Scientist: The target is a bacterial SCP2 domain-containing protein: MVTYYGKSWLEACRKNLNESAEHLKKAAKLNGKFMFRVWDGPDGKDRVAVWDFASGKCTSVTFEAKPAPWKELRESPYDDSFVTRFSCPFNMMARLNRGEMSPLKALASPEYKVEGKKTQLFKMMPGLNSWNEHNAKVACDYAFSKTDDDGTAV

The starting minibinder is: MTEEEKKELEENPEMRAYAIAFIAHAIRGSGERERELNEVIEEGDRTGKLDAEFDRKAMSIIREKLSDSEDVVNLGAEVVYYAELIAALQ

The predicted pose of the binder on its target:
């Protein structure tokens, strides 16, 4: 079973999104690059992923992880070439993905940061909701302690 | 803001709740107002009641924050516009 927010899970999510006619219809306005910074994974690593969309199709997703705290990543300024950059602890991302925390509650939490073009984000909301729903259906392991460079449990 | 965007906010309580949550996110560090607004959002999320009372409670807190000229400048024009539109629908 792939680890949550590891390279294999991210690629499985990308494939699942791109094969879903329902998603592509709902996400027709979903365009641009989205960065996620995910802190303090159970393996002691910070993670970063960049998802790139063109009319709902995920054209690429990247993965990198380094021992926490990954100071350069944590301190990097927001780059406005992204529609939005999201940052939060791994445990919160996992709770969101398991449906244990709503996006409304996350937005109200000080640990969840949203930087960028918020009004453009509203225009993409059906696509964002579809993206999150599809990701939640991809099976993954949340309880791992050691991983290789690709975030695969060892 | 387009007429379609105005209509979406007027007709969709969930989208208004997201707009309110993004405004709450933008006013982080306001102390008491941040805590009060987060409590309103958490109650609405927990109960599923994203109704006119939810809107009024949230907008009362947001309106107090917007009365400060420094906060208006810091919030950005688009966020202030969404807040004012939601207030007008009450």
């Amino acid at each position: 079973m792939v680890t949550y927010y590891g390279k294999s899970w991210l690629e499985a999510c990308r494939k699942n999104l791109n094969e879903s006619a329902e998603h592509l219809k709902k996400a027709a306005k979903l365009n641009g690059k989205f960065m996620f910074r995910v802190w303090d994974g159970p393996d002691g690593k910070d993670r970063v992923a960049v998802w790139d969309f063109a009319s709902g199709k995920c054209t690429s997703v990247t993965f990198e992880a380094k021992p926490a705290p990954w100071k350069e990543l944590r301190e990097s300024p927001y780059d406005d070439s992204f529609v939005t950059r999201f940052s939060c602890p791994f445990n919160m991302m996992a709770r969101l993905n398991r449906g244990e925390m709503s996006p409304l509650k996350a937005l109200a939490s000080p640990e969840y940061k949203v930087e960028g073009k918020k009004t453009q984000l509203f225009k993409m909301m059906p696509g964002l909701n579809s993206w999150n729903e599809h990701n939640a259906k991809v099976a993954c392991d949340y309880a791992f302690s050691k991983t290789d460079d690709d975030g695969t449990a060892v | 803001m387009t007429e379609e965007e105005k209509k979406e906010l007027e007709e969709n309580p969930e989208m208004r709740a997201y707009a309110i949550a993004f405004i709450a996110h933008a006013i982080r560090g306001s102390g008491e107002r941040e805590r009060e607004l987060n409590e309103v959002i958490e109650e609405g999320d927990r109960t599923g009641k994203l109704d006119a009372e939810f809107d009024r409670k949230a907008m009362s807190i947001i309106r107090e924050k917007l009365s400060d000229s420094e906060d208006v400048v810091n919030l950005g024009a688009e966020v202030v516009y969404y807040a004012e539109l939601i207030a007008a629908l009450q």

Colleague: All structures and binding changes here are computational predictions, not observations.

Scientist: The first step mutates the binder: A to N at position 24 and H to S at 25 in helix 1, and D to E at 45 in helix 2. A24 has no steady contact, H25 hydrogen-bonds to the target's L107 and V114 backbone, and D45 to its S102.

Colleague: The predicted effect is negative. The binder's placement is uncertain, so contacts cannot explain why.

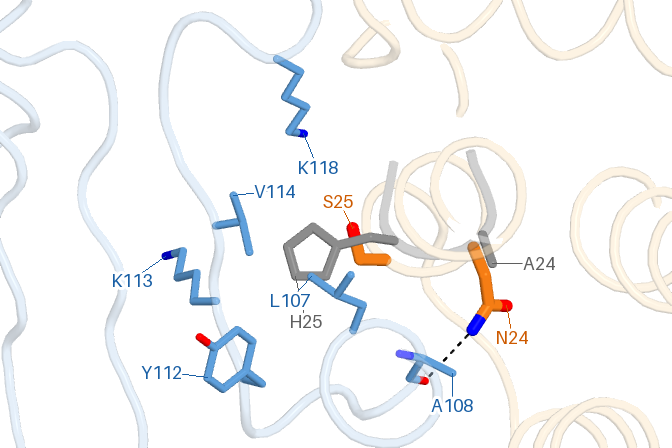
Mutations at 24 and 25 (old side chains gray, new orange) near target L107, A108 and V114 (blue). In every panel, a dashed line is a polar contact in that particular model; a bond that most other predictions lack is treated as absent in the text.

Scientist: And H to S at 25 with G to D at 29 and N to A at 38? G29, in helix 1, has no partner; N38, in helix 2, hydrogen-bonds to target A108's backbone.

Colleague: A large predicted gain makes this the current lead. S25 rests against target K118, D29 forms a salt bridge with it, and A38 still touches A108. Pairing that lysine's charge plausibly helps, though no mutation is isolated.

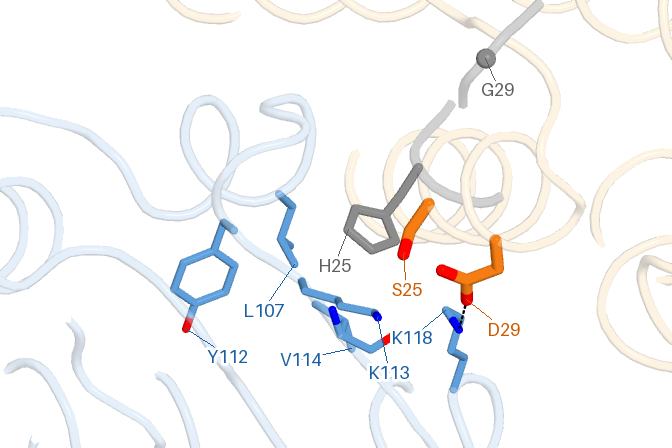
Mutations at 25 and 29 near target L107, V114 and K118.

Scientist: What about D to E at 45, which touches target S102 and L104, with E to R at 84, off the interface in helix 4?

Colleague: That brings a predicted loss. E45 keeps both contacts and binder Y18 adds a hydrogen bond to target N129, leaving the loss unexplained.

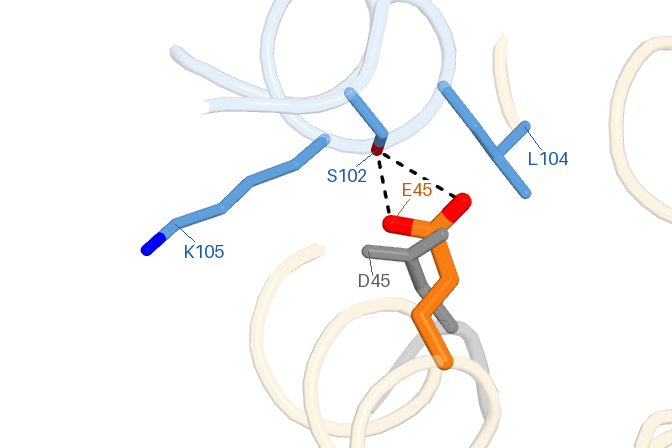
D to E at 45 near target S102 and L104.

Scientist: Suppose D to E at 45 accompanies S to Q at loop position 69 and A to S at 83 in helix 4, both without target contacts.

Colleague: The predicted loss is large, with contacts unchanged. Serine might destabilize helix 4.

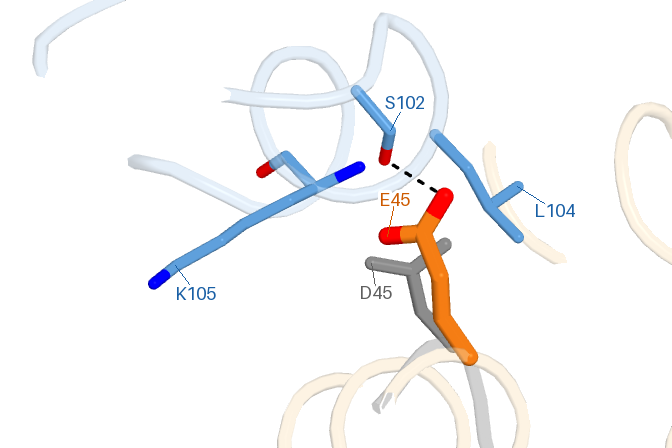
D to E at 45 beside target S102, L104 and K105.

Scientist: And D to E at 45 with L to F at 50 and E to D at 64? Loop residue L50 grazes target L104; E64, in helix 3, has no partner.

Colleague: The predicted effect is negative, although F50 now lies against L104. Aspartate's poorer helix formation may contribute.

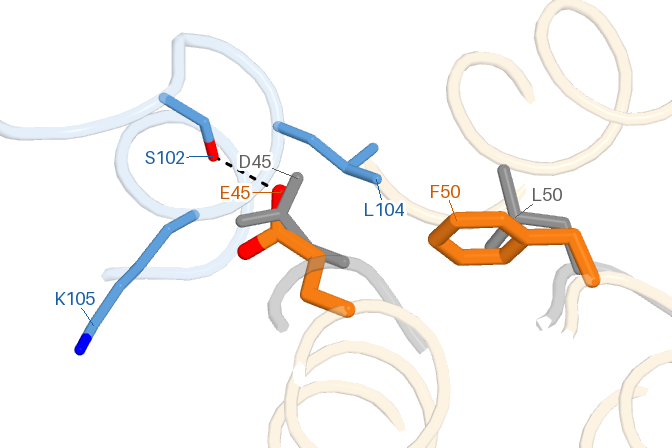
Mutations at 45 and 50 near target S102 and L104.

Scientist: What of D to E at 45 with P to I at 13, a helix 1 position outside the interface?

Colleague: The predicted effect is positive, and both join the current lead. I13 makes no steady contact. Binder Y18 and D71 gain hydrogen bonds to target N129 and T119 respectively, while binder E5 and L9 lose their contacts. Since E45 also appears in losing steps, replacing proline may be what helps, perhaps by letting helix 1 resettle.

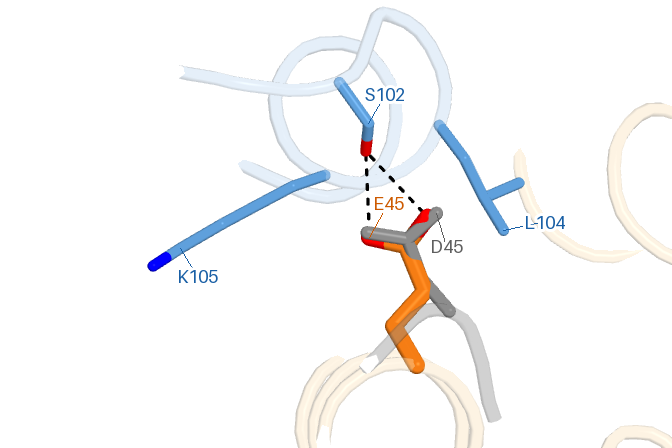
D to E at 45 alongside target S102 and L104.

Scientist: Next come T to S at loop position 2, A to N at 24 and L to F at 50. Only L50 brushes the target.

Colleague: A large loss is predicted. N24 skims target L107 and A108, and F50 meets L104. Both recur from losing steps; polarity or bulk may fit poorly beside this nonpolar patch.

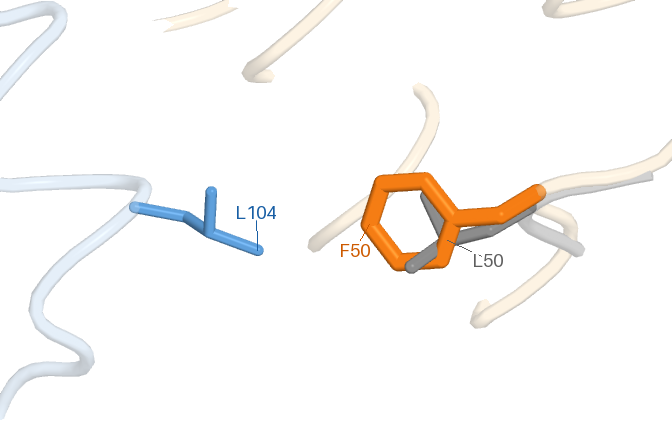
L to F at 50 near target L104.

Scientist: How about A to F at 19 and A to E at 26 in helix 1, with E to S at 45? A19 touches target F122, A26 grazes K118, and E45 hydrogen-bonds to S102.

Colleague: The predicted effect is strongly negative, with no reliable placement. Phenylalanine may overcrowd a space sized for alanine.

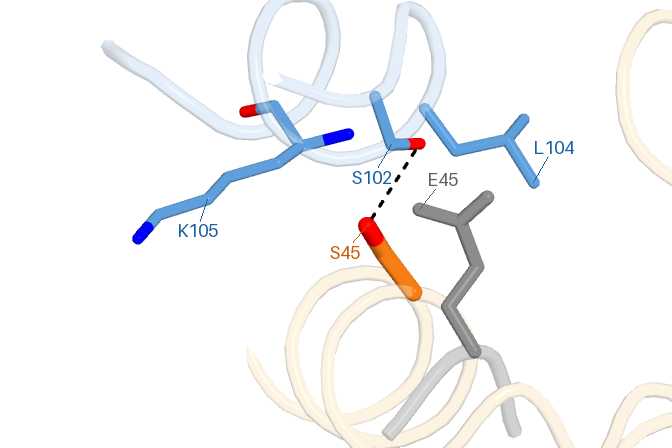
E to S at 45 near target S102 and L104.

Scientist: And S to K at 30 in helix 1 with R to E at 63 in helix 3? Neither original residue contacts the target.

Colleague: It is a predicted loss. The replacements make no steady contacts either, so the cause is unclear.

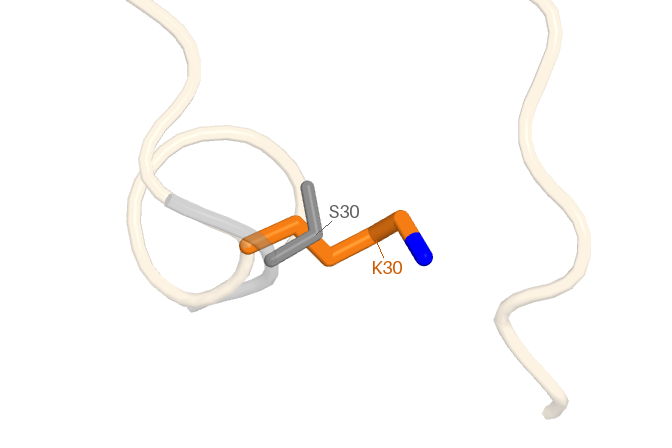
S to K at 30, with no target residue nearby.

Scientist: Consider F to M at 22, R to Q at 28 and D to S at 71. In helix 1, F22 nestles among target L107, K118, L121, F122 and M125, and R28 hydrogen-bonds to the L107 and A108 backbone. D71, in helix 4, hydrogen-bonds to target K118 and T119.

Colleague: The predicted loss is large. M22 loses L107 and K118, Q28 loses the L107 bond, and S71 only brushes T119. The smaller side chains probably cannot span the same surface.

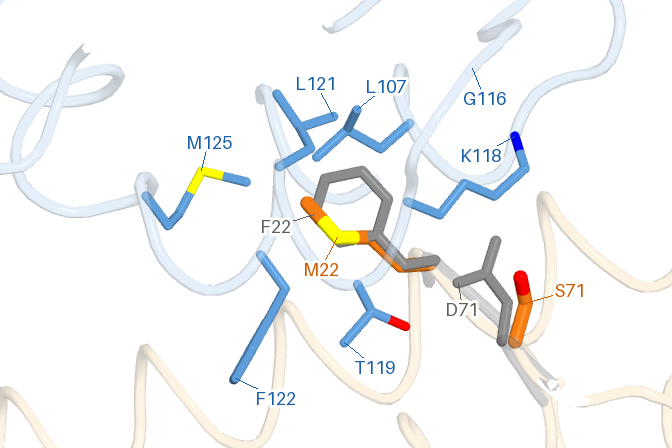
Mutations at 22 and 71 near target L107, K118, T119 and F122.

Scientist: What about E to R at 39 in helix 2 with R to E at 63, both outside the interface?

Colleague: Another large predicted loss. Neither touches the target, yet binder D29 loses its salt bridge and R28 releases target A108 and P110. The charge reversals may shift the helices.

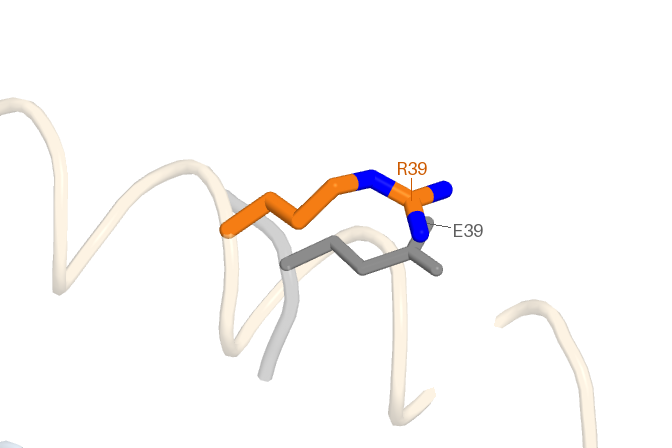
E to R at 39, with no target residue nearby.

Scientist: Within helix 2, take A to G at 38, I to S at 41 and E to R at 45. Together the originals cover target S102, L104 and A108.

Colleague: The predicted effect is sharply negative, and the binding arrangement becomes uncertain. Stripping nonpolar cover from L104 and A108 could be responsible.

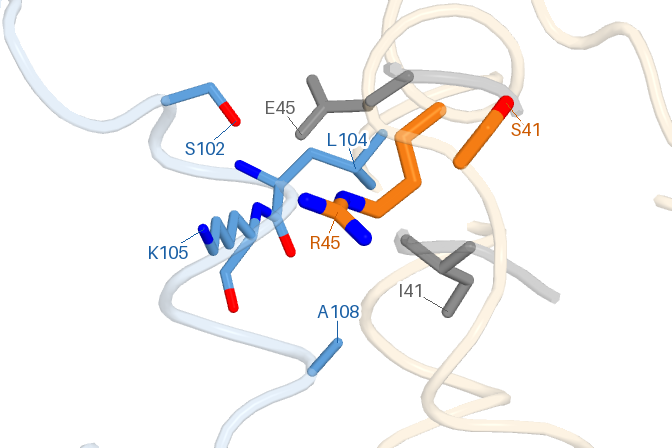
Mutations at 41 and 45, overlaid on the lead's pose, near target S102, L104 and A108.

Scientist: And F to R at 22, amid the target's nonpolar side chains, with E to R at 45, beside its S102?

Colleague: A large loss is predicted, without a dependable pose. Burying arginine's charge where phenylalanine sat is probably costly.

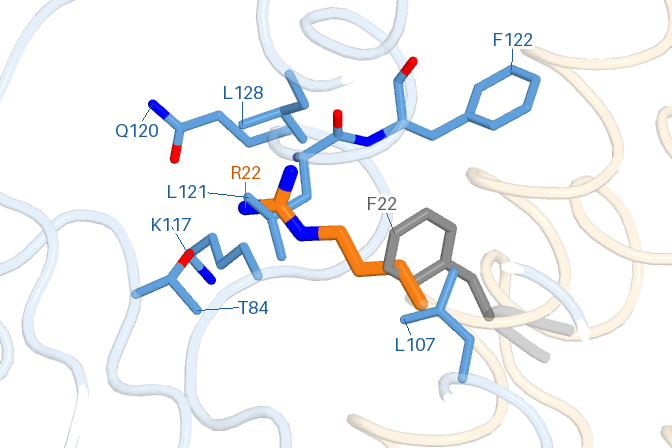
F to R at 22, overlaid on the lead's pose, near target L107, L121 and F122.

Scientist: What of E to K at 14, Y to H at 18 and L to M at 75? In helix 1, E14 grazes target N129, while Y18 bonds to it and covers P103, L104, L107, F122 and M125. L75, in helix 4, touches target K118, T119 and F122.

Colleague: The predicted effect is strongly negative, and the new contacts are unresolved. Histidine may be too small and polar to replace tyrosine.

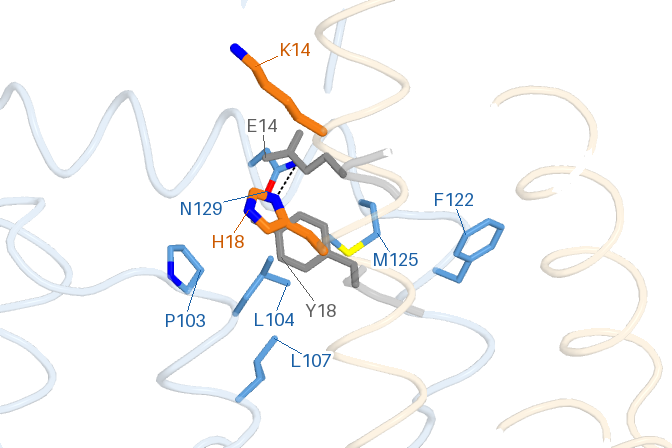
Mutations at 14 and 18 near target L104, M125 and N129.

Scientist: And M to K at 15 in helix 1, A to M at 38 and E to G at 45? M15 touches target F122 and M125, A38 meets A108, and E45 bonds to S102.

Colleague: This gives a large predicted loss and no trustworthy placement. Charge against nonpolar residues, crowding at 38 or a glycine-loosened helix could each contribute.

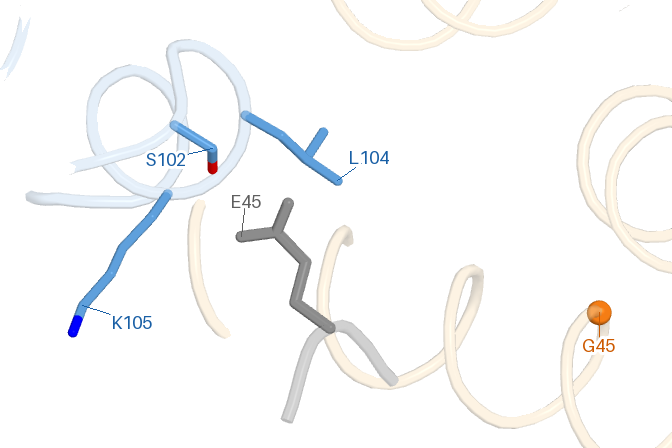
E to G at 45, overlaid on the lead's pose, near target S102 and L104.

Scientist: Which design comes out best?

Colleague: The sixth step's, carrying I13, S25, D29, A38 and E45, with a large predicted gain over the start: MTEEEKKELEENIEMRAYAIAFIASAIRDSGERERELAEVIEEGERTGKLDAEFDRKAMSIIREKLSDSEDVVNLGAEVVYYAELIAALQ

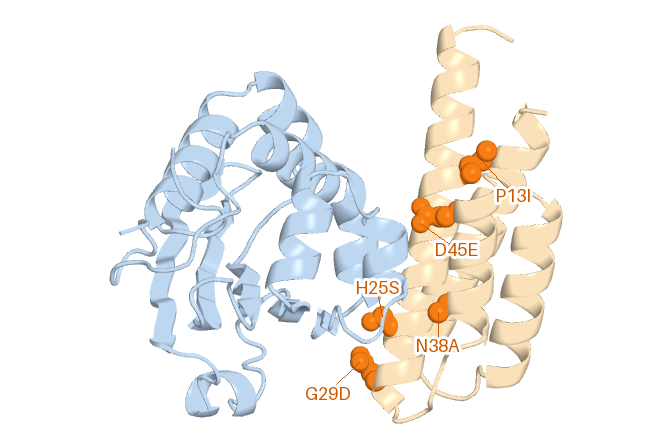
The final complex, target pale blue and binder pale orange, with mutated side chains as orange spheres.

Scientist: So what does this target want?

Colleague: The predictions favor aromatic Y18 and F22 with nonpolar M15 and L75 over the target patch around L107, F122 and M125. Binder I41 covers target L104 and A108, while small residues sit at 19, 25 and 38. Around them, polar binder residues pair with the target: R28 with exposed backbone, acidic D29 with K118, E45 with S102, and D71 with T119.

The predictions disfavor combinations that charge or shrink the nonpolar core, crowd small positions, or reverse charges at 39 and 63. Since mutations always come in groups, each single-position preference remains an inference.